# Substitutions in a minibinder against a *Corynebacterium doosanense* ABC transporter ATPase

The target is an ABC transporter ATPase from *Corynebacterium doosanense*, possibly one domain of it.

Target sequence: MPVSTRSTETPEAPPAQAACFHVTDLIVSRKQSGPALTFDTAPGLTLLHHERENFATSLSLALAGRMRTASGTIALETAHGTYDTPRQRFPHVALAGAAEVDRLERLVPTEEIVREQIAWQQPAFRRAPRRALEDTRYTRWAEIMGLDIRPSAPPSDLPVLDRFRLRVVLGMIARPEADILVVDDLDQVKNAVARDQILAGLHRLSATLPVVASTVNSDDDGRATAVVTLLSGTEA

Starting binder: DIDSLIALIKLELLLKKILRQFRRFLRRREEEGGDDDDSDDDYQRFLKFLKNMFRDAYNKFWAQNFDDDDDD

This is the structural model for those sequences.
């Protein structure tokens, strides 16, 4: 059993979902120069360990149903069904860390960013919260990730660690009923100690739903439940 | 570019930015003596309009670019 009792501040969350990806003979784009990818993810935190981040983002987008692939299959297996196409997977996959998806506006107070995400996600007839960083839709995920920031602070005032944590939190606010979270490119956080703190947060989050994260770095502190090594002809 | 939803995702981000600017406008109007209930109604109508625009763009994008066959 992975670390179910290691944190005294872990919220009382539902059991981890068992959702996983089954990837078969996948060519992500016509420009892929490595072998077709075949792998499965596991419950908990799965790391996709590969040499180059370029294909990492395309793979993250494809897993998340945000990009078509050249060939092969991606199936998201959940307790409620299996979703084999990008359109079917799209609503069931939360995504964080993909710069084209979740770039933060540097000068906007964090509370406004969070309020906006809540307003966009919720039914249009509901009012957005005035104190968005006190709303449980934010605090639930922020506590898990270790994020504690002043509402008036814009992303430009935050350390890289907290900016990445915020992107994860915003991804979960955007898809609170997602079956799985895909996190693109942990290596955006260059400092190894900070990157380990992200992994620790993702490990805690994986008690709530499976998390799949890409990286070129090893999991030296054993945060992941599973590590999938991705073969690439261009990594040699 | 050719097989991704990047353009659609950028549209969503733009619409969120527009919504935020509208909320700031409504707050200034309230501070200048405007009615809070009118501003809330205006906000909700605009939010619904923007979400409908995005939904229509989303459905068109899938129909034109991704909604052919299930992947093999």
């Amino acid at each position: 059993m992975p670390v179910s009792t290691r944190s005294t501040e872990t919220p009382e969350a539902p059991p981890a979902q068992a959702a996983c990806f089954h990837v078969t003979d996948l060519i992500v784009s016509r420009k892929q120069s490595g072998p077709a990818l075949t792998f499965d993810t596991a419950p908990g935190l799965t790391l996709l360990h590969h040499e180059r981040e370029n294909f990492a983002t395309s793979l993250s987008l494809a897993l998340a149903g945000r990009m078509r692939t050249a060939s092969g299959t991606i199936a998201l297996e959940t307790a409620h069904g299996t979703y084999d196409t990008p359109r079917q997977r799209f609503p069931h996959v939360a995504l964080a860390g993909a710069a084209e998806v979740d770039r933060l506006e540097r000068l906007v107070p964090t509370e406004e960013i969070v309020r906006e995400q809540i307003a966009w996600q919720q039914p249009a007839f509901r009012r957005a919260p005035r104190r968005a960083l006190e709303d449980t839709r934010y605090t639930r995920w922020a506590e898990i990730m270790g994020l504690d920031i002043r509402p008036s602070a814009p992303p430009s005032d935050l350390p890289v660690l907290d900016r990445f944590r915020l992107r994860v939190v915003l991804g979960m606010i955007a898809r609170p009923e997602a079956d799985i979270l895909v996190v693109d490119d942990l290596d955006q956080v260059k400092n190894a100690v900070a990157r380990d703190q992200i992994l620790a947060g993702l490990h805690r989050l994986s008690a709530t739903l499976p998390v799949v994260a890409s990286t070129v770095n090893s999991d030296d502190d054993g945060r992941a439940t599973a590590v999938v090594t991705l073969l690439s002809g261009t990594e040699a | 570019d050719i097989d991704s939803l990047i353009a659609l995702i950028k549209l969503e981000l733009l619409l969120k930015k527009i919504l935020r600017q509208f909320r700031r406008f409504l707050r200034r109007r309230e501070e200048e003596g405007g009615d809070d209930d009118d501003s809330d109604d205006d906000y909700q109508r605009f939010l619904k309009f923007l979400k409908n625009m995005f939904r229509d763009a989303y459905n068109k994008f899938w129909a034109q670019n991704f909604d052919d066959d299930d992947d093999d």

All structures and binding effects here are computed rather than measured, and may be mistaken.

## 1. Tyr43Lys

Tyr43Lys modifies the binder's second helix, and predicted affinity falls. Tyr43 only grazes the target's Ala119 and Ala128, so its direct contacts explain little. The mutant has no reliable pose, but the ring may support the helices in a way that a flexible, charged lysine cannot.

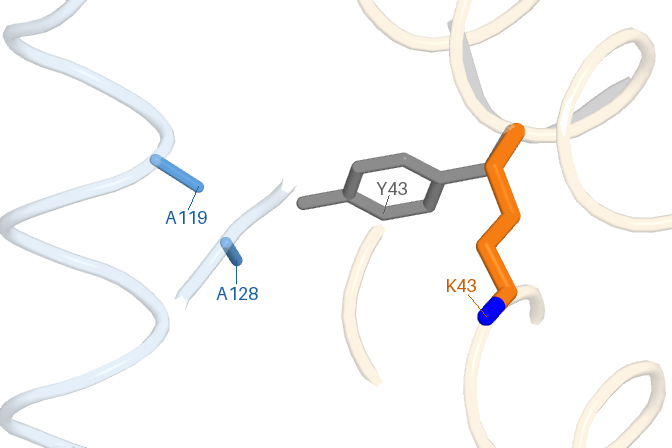
Tyr43Lys beside the target's Ala119 and Ala128, with the old side chain gray, the new one orange and target residues blue. These views use one predicted model apiece and draw its polar contacts as dashes; some don't hold up in repeat predictions, and the text doesn't count them.

## 2. Ser4His

The Ser4His substitution leaves predicted affinity essentially intact. Neither residue makes lasting contact with the target from this N-terminal loop. Elsewhere, binder Arg20 settles against target Glu112, and binder Asp67 loses its salt bridge to target Arg87. The starting design is retained.

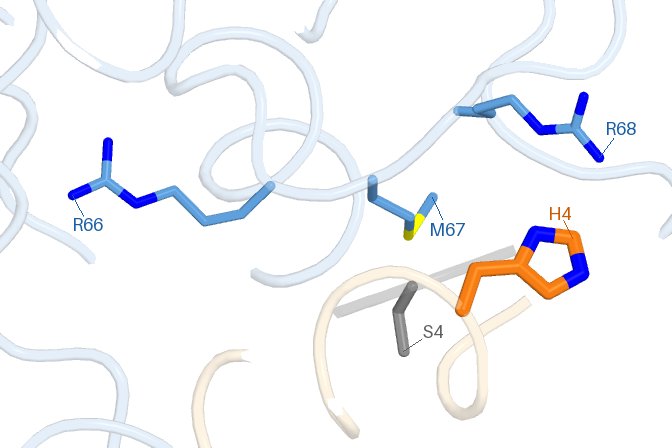
Ser4His near the target's Arg66, Met67 and Arg68.

## 3. Lys51Gln

Against the best design so far, the Lys51Gln mutant ties on predicted affinity. Lys51, in the second helix, lies against target Trp120 and hydrogen-bonds to the backbone of Trp120 and Gln122. Glutamine preserves these interactions and adds the backbone of target Ala119, although binder Lys17 loses its salt bridge to target Glu105. A neutral donor seems sufficient in this background.

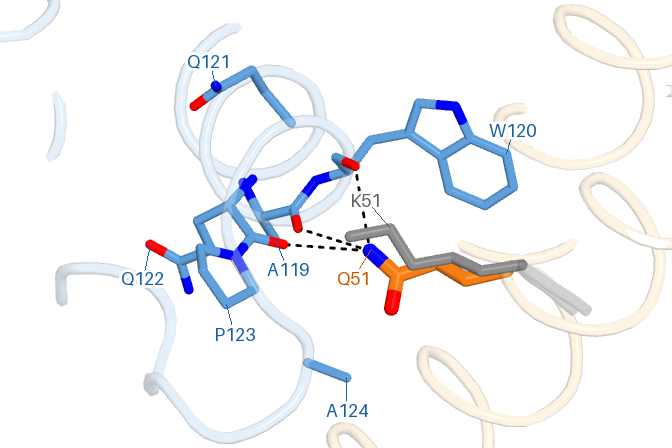
Lys51Gln with the target segment from Ala119 to Ala124.

## 4. Leu5Phe

With Leu5Phe in the first helix, the binder's computed affinity holds steady. Both hydrophobic side chains rest on target Arg66, so the larger ring apparently adds little. The salt bridge from binder Asp67 again disappears.

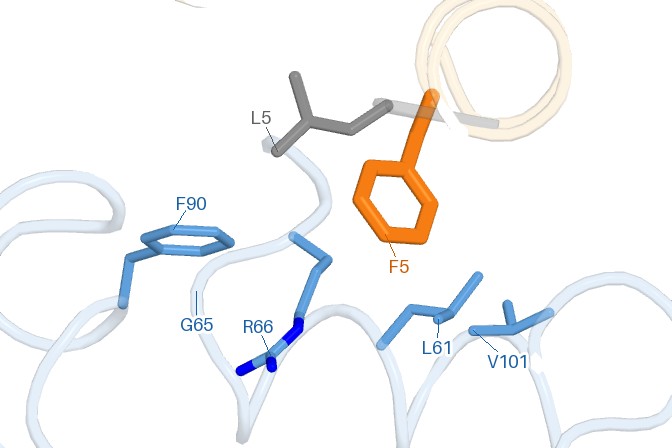
Leu5Phe among the target's Leu61, Arg66, Phe90 and Val101.

## 5. Asp72Thr

The Asp72Thr substitution makes little difference to modelled affinity. This is the last residue of the binder's acidic tail, and it has no persistent target contact with or without its side-chain charge.

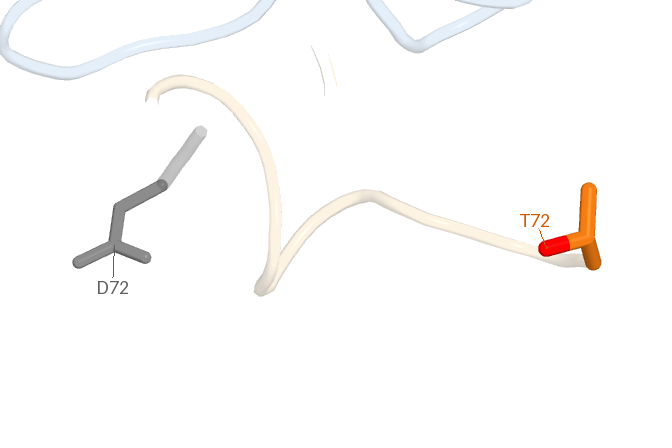
Asp72Thr, with the old binder laid onto the new pose and no target residue close enough to draw.

## 6. Asp40Glu

The Asp40Glu mutant draws level with the best design so far in predicted affinity. Either acid, projecting from the second helix, lies against target Arg127 and forms a salt bridge with it, so the extra methylene seems easily accommodated. Binder Asp67 once more releases target Arg87.

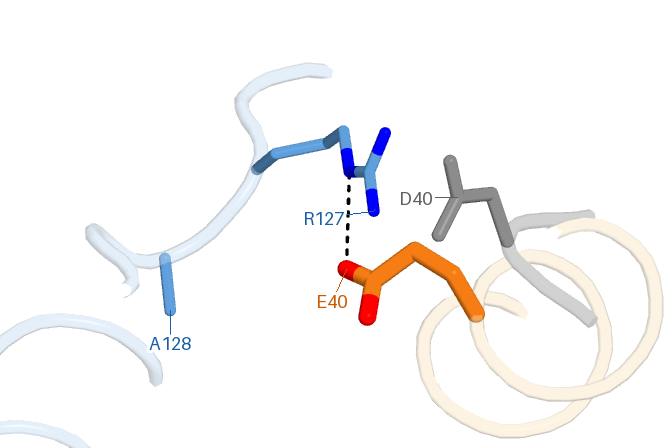
Asp40Glu beside the target's Arg127 and Ala128.

## 7. Ile9Asn and Arg20Tyr

Ile9Asn and Arg20Tyr together alter the first helix, and expected affinity stays about the same. Asn9 keeps isoleucine's contact with target Val101 and adds a hydrogen bond to target Arg66. Tyr20 gives up arginine's salt bridges to target Glu105 and Glu116, but still touches Val108 and now meets Glu112.

Elsewhere, binder Leu13 reaches target Val101 and binder Tyr43 hydrogen-bonds to target Glu116, while binder Arg24 loses its salt bridge to target Glu112. Gains and losses may cancel, and the substitutions cannot be judged separately.

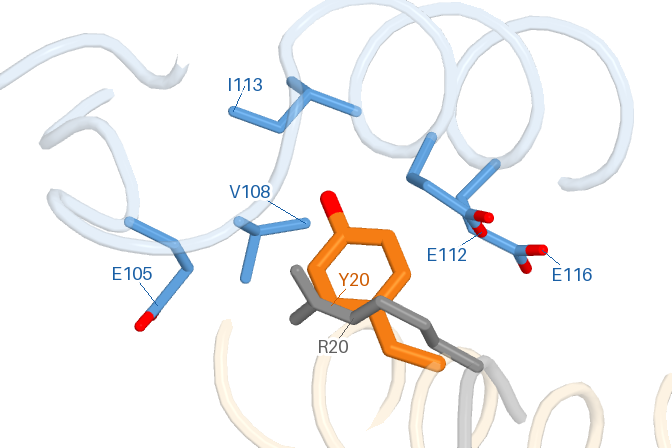
Arg20Tyr among the target's Glu105, Val108, Glu112 and Glu116.

## 8. Asp3Tyr and Lys51Met

The Asp3Tyr and Lys51Met substitutions severely compromise predicted affinity, leaving no dependable pose. Asp3 has no stable target contact in the starting design. Methionine, unlike lysine or glutamine, cannot donate side-chain hydrogen bonds to the target backbone at Trp120 and Gln122. That is a plausible cause, although Tyr3 may contribute.

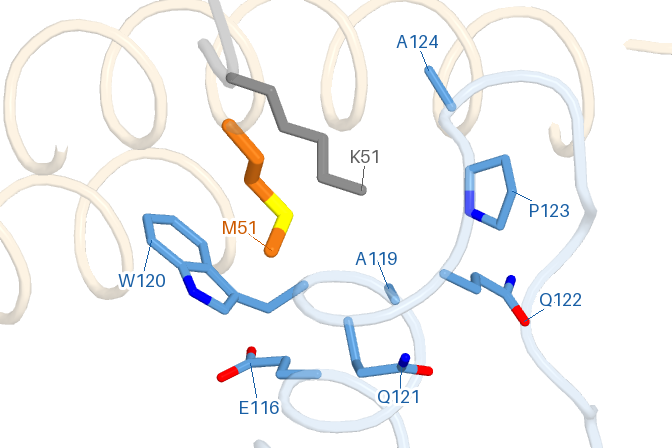
Lys51Met near the target's Ala119, Trp120 and Gln122.

## 9. Lys16Tyr and Arg20Tyr

Against the best design so far, the mutant carrying Lys16Tyr and Arg20Tyr loses heavily on predicted affinity. Binder Lys16 normally lies along target Glu116 and Trp120 and hydrogen-bonds to Gln117, while binder Arg20 pairs with nearby glutamates. The mutant cannot be placed with confidence.

Tyr20 is tolerated alongside Asn9, so suspicion falls on Tyr16, or on replacing both positive charges with bulky rings over an acidic surface.

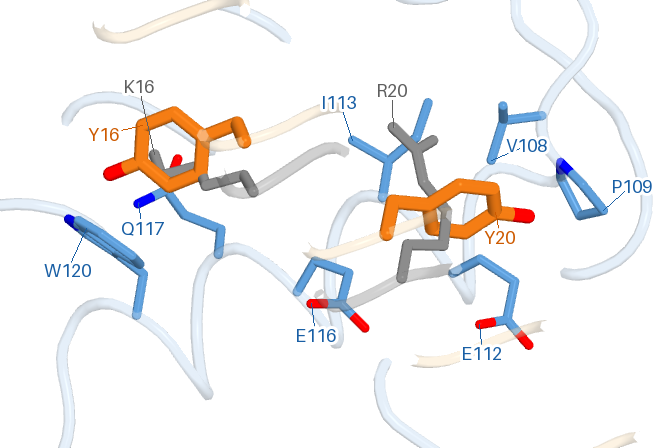
Lys16Tyr and Arg20Tyr beside the target's Glu112, Glu116, Gln117 and Trp120.

## 10. Asp3Gln and Ile6Arg

When the binder receives Asp3Gln and Ile6Arg, its modelled affinity hardly moves. Position 3 stays free of lasting contacts. In the first helix, Arg6 forms a salt bridge with target Glu100, which isoleucine only brushes, while binder Asp67 loses its own. An exposed ion pair may gain little over hydration, and the starting design still stands.

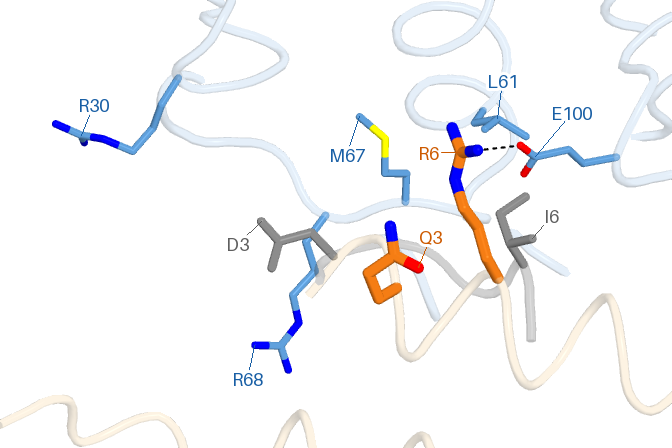
Asp3Gln and Ile6Arg near the target's Leu61, Met67, Arg68 and Glu100.

## 11. Ile2Pro

The Ile2Pro substitution boosts predicted affinity and is carried forward. Neither residue holds a steady target contact, so direct interactions do not explain the gain. Proline restricts the backbone and may help order the loop leading into the first helix. Binder Ile9 now rests on target Arg66, and the salt bridge from binder Asp67 is lost, as in several neutral mutants.

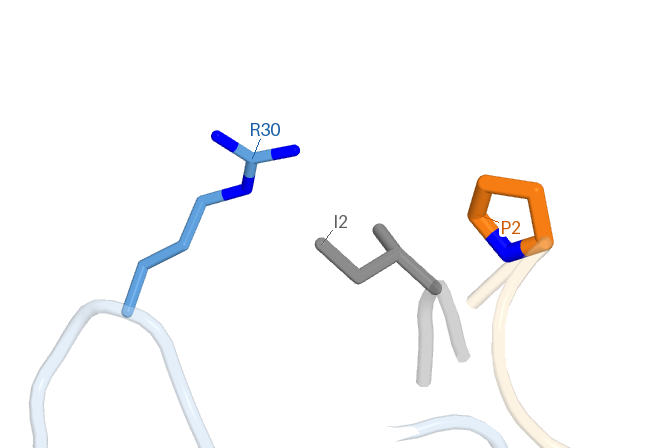
Ile2Pro near the target's Arg30.

## 12. Phe54Met

Against the best design so far, which now carries Pro2, the Phe54Met mutant wins on predicted affinity and is kept. Phe54, in the second helix, presses on target Trp120, whereas methionine scarcely reaches it. Binder Leu19 meanwhile replaces Leu15 against the same indole. The more flexible side chain may let the helices settle better around this tryptophan.

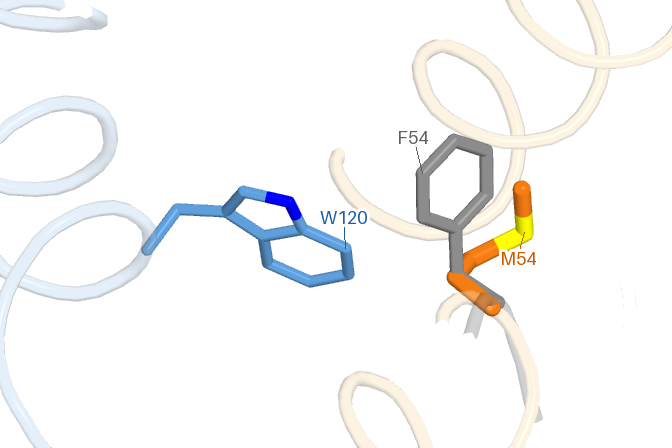
Phe54Met beside the target's Trp120.

## 13. Asp40Glu and Trp62Phe

Asp40Glu and Trp62Phe modify the second helix together, and computed affinity rises. Both are retained. Asp40, which in this background makes a backbone hydrogen bond with target Arg127, gives way to a glutamate lying against that residue. Phe62 covers target Pro86, Arg87 and Phe90, as tryptophan does, and binder Gln44 hydrogen-bonds to the backbone of target Arg126.

The smaller ring may fit this patch better, but Phe62 is not tested alone, and the earlier neutral result for Glu40 comes from a different background.

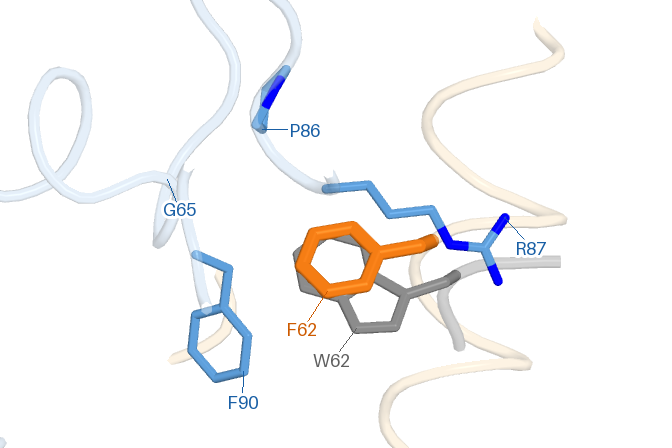
Trp62Phe against the target's Pro86, Arg87 and Phe90.

## 14. Lys51Gln

The Lys51Gln substitution, applied to this updated design, weakens predicted affinity and is discarded. Glutamine again bonds to the target backbone at Ala119, Trp120 and Gln122, but this time loses lysine's packing against Trp120. Binder Phe66 also leaves target Pro86, while binder Asn65 comes to rest on target Arg68. The earlier tie retains the Trp120 packing, which suggests that it matters alongside the hydrogen bonds.

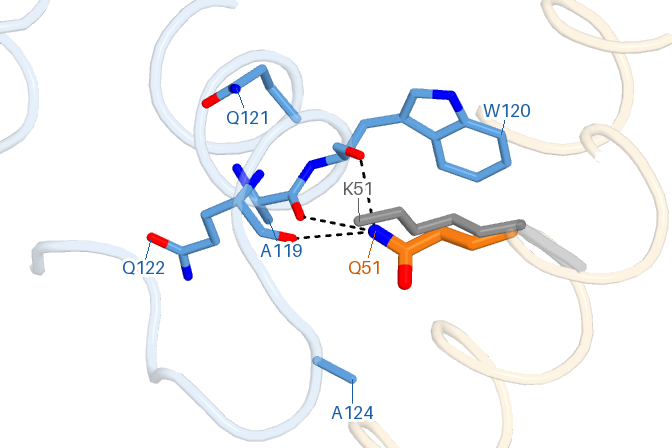
Lys51Gln near the target's Ala119, Trp120, Gln122 and Ala124.

## 15. Leu5Tyr

The Leu5Tyr mutant falls far behind the best design so far in predicted affinity. Leu5 now nestles against target Arg66 and Phe90 and shares a main-chain hydrogen bond with Arg66. Tyrosine instead touches target Leu61, Arg66 and Val101 and hydrogen-bonds to Arg66, but loses Phe90 and the main-chain pairing.

The neighbouring binder residues also let go: Asp3 of the target's Arg68 backbone, Ser4 of Met67 and Ile6 of Leu61. New contacts from binder Pro2 to target Met67 and binder Met54 to target Trp120 do not compensate. The ring probably displaces the docked N-terminus. Phenylalanine may be tolerated in the starting design because that segment is less engaged there, or because it lacks the hydroxyl.

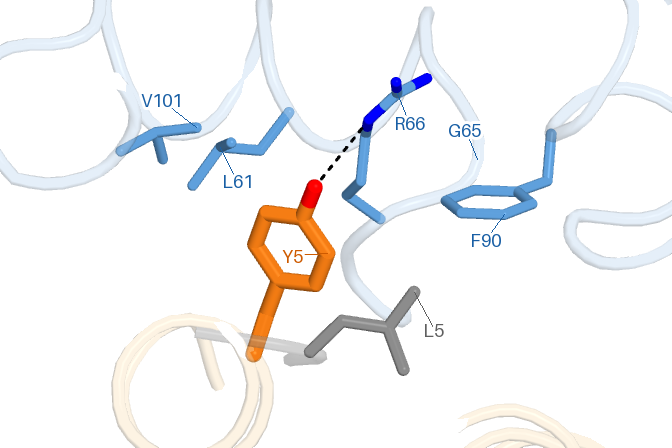
Leu5Tyr among the target's Leu61, Arg66, Phe90 and Val101.

## 16. Leu5Tyr and Lys51Gln

With both Leu5Tyr and Lys51Gln, the binder's expected affinity drops sharply. The N-terminal contacts rearrange as with Tyr5 alone, and Gln51 again bonds to the target backbone without packing on Trp120. Each substitution is unfavorable singly in this background, and Tyr5 is enough to account for a large loss.

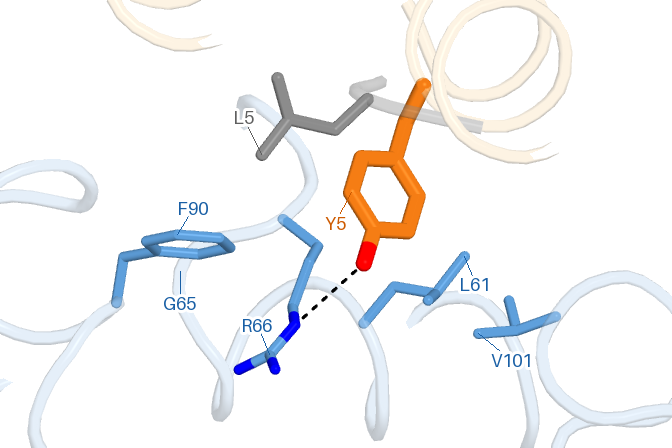
Leu5Tyr in the double mutant, with the target's Leu61, Gly65, Arg66, Phe90 and Val101.

## 17. Arg20Glu and Phe62Met

The Arg20Glu and Phe62Met substitutions greatly reduce predicted affinity, and no trustworthy pose emerges. Binder Arg20 forms salt bridges with target Glu105, Glu112 and Glu116, so a glutamate there would probably be repelled in a way that neutral tyrosine is not. Met62 also removes the ring that covers target Pro86, Arg87 and Phe90. Either change could contribute.

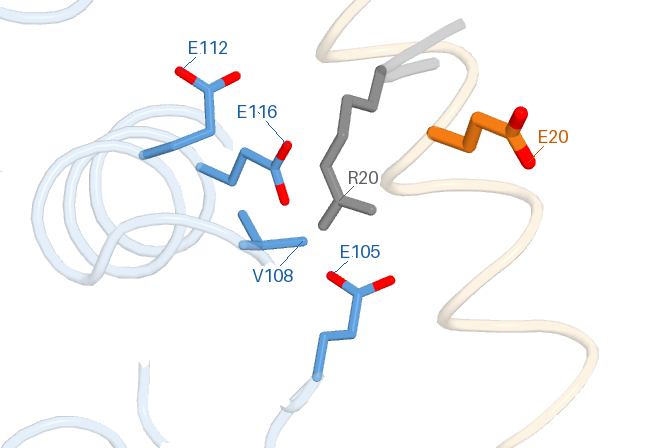
Arg20Glu among the target's Glu105, Val108, Glu112 and Glu116.

## The final design and what the target favors

The best design overall carries Ile2Pro, Asp40Glu, Phe54Met and Trp62Phe. It is predicted to bind far better than the starting design, with a confidently modelled interface.

Final binder: DPDSLIALIKLELLLKKILRQFRRFLRRREEEGGDDDDSEDDYQRFLKFLKNMMRDAYNKFFAQNFDDDDDD

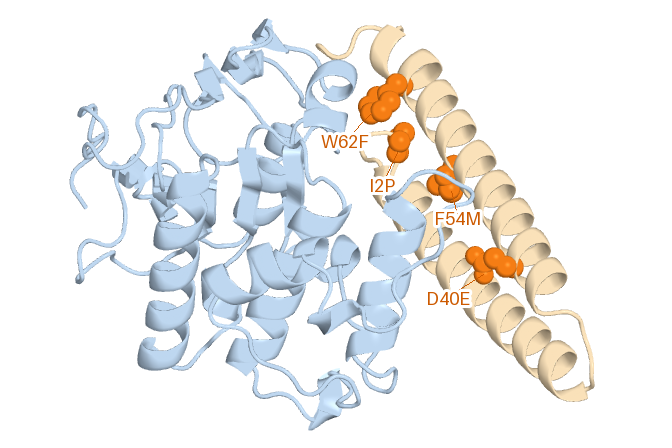
The final complex, with the target pale blue, the binder pale orange and the side chains that differ from the start as orange spheres.

The predictions favor a binder that surrounds target Trp120 with aliphatic surface, supplied by Leu19, Leu47, Leu50 and the stems of Lys16 and Lys51, with a hydrogen bond from Glu12. Binder position 51 does best as lysine, which both touches the indole and donates to the target backbone. Methionine is preferred to phenylalanine at 54, and tyrosine to lysine at 43.

The target's acidic patch of Glu105, Glu112 and Glu116 is met by the binder's basic Lys16, Arg20 and Arg24, and target Arg127 by the acidic Asp37 and Glu40. The target surface around Pro86 and Phe90 takes aromatic rings at binder positions 58, 62 and 66. At the binder's N-terminus, proline at 2 and leucine at 5 suit a segment that lies along target Arg66 to Arg68.

The predictions argue against tyrosine at binder position 5 and glutamine at 51 in the improved design. On the weaker evidence of paired substitutions, they also discourage methionine at 51 or 62, glutamate at 20, and tyrosines at both 16 and 20.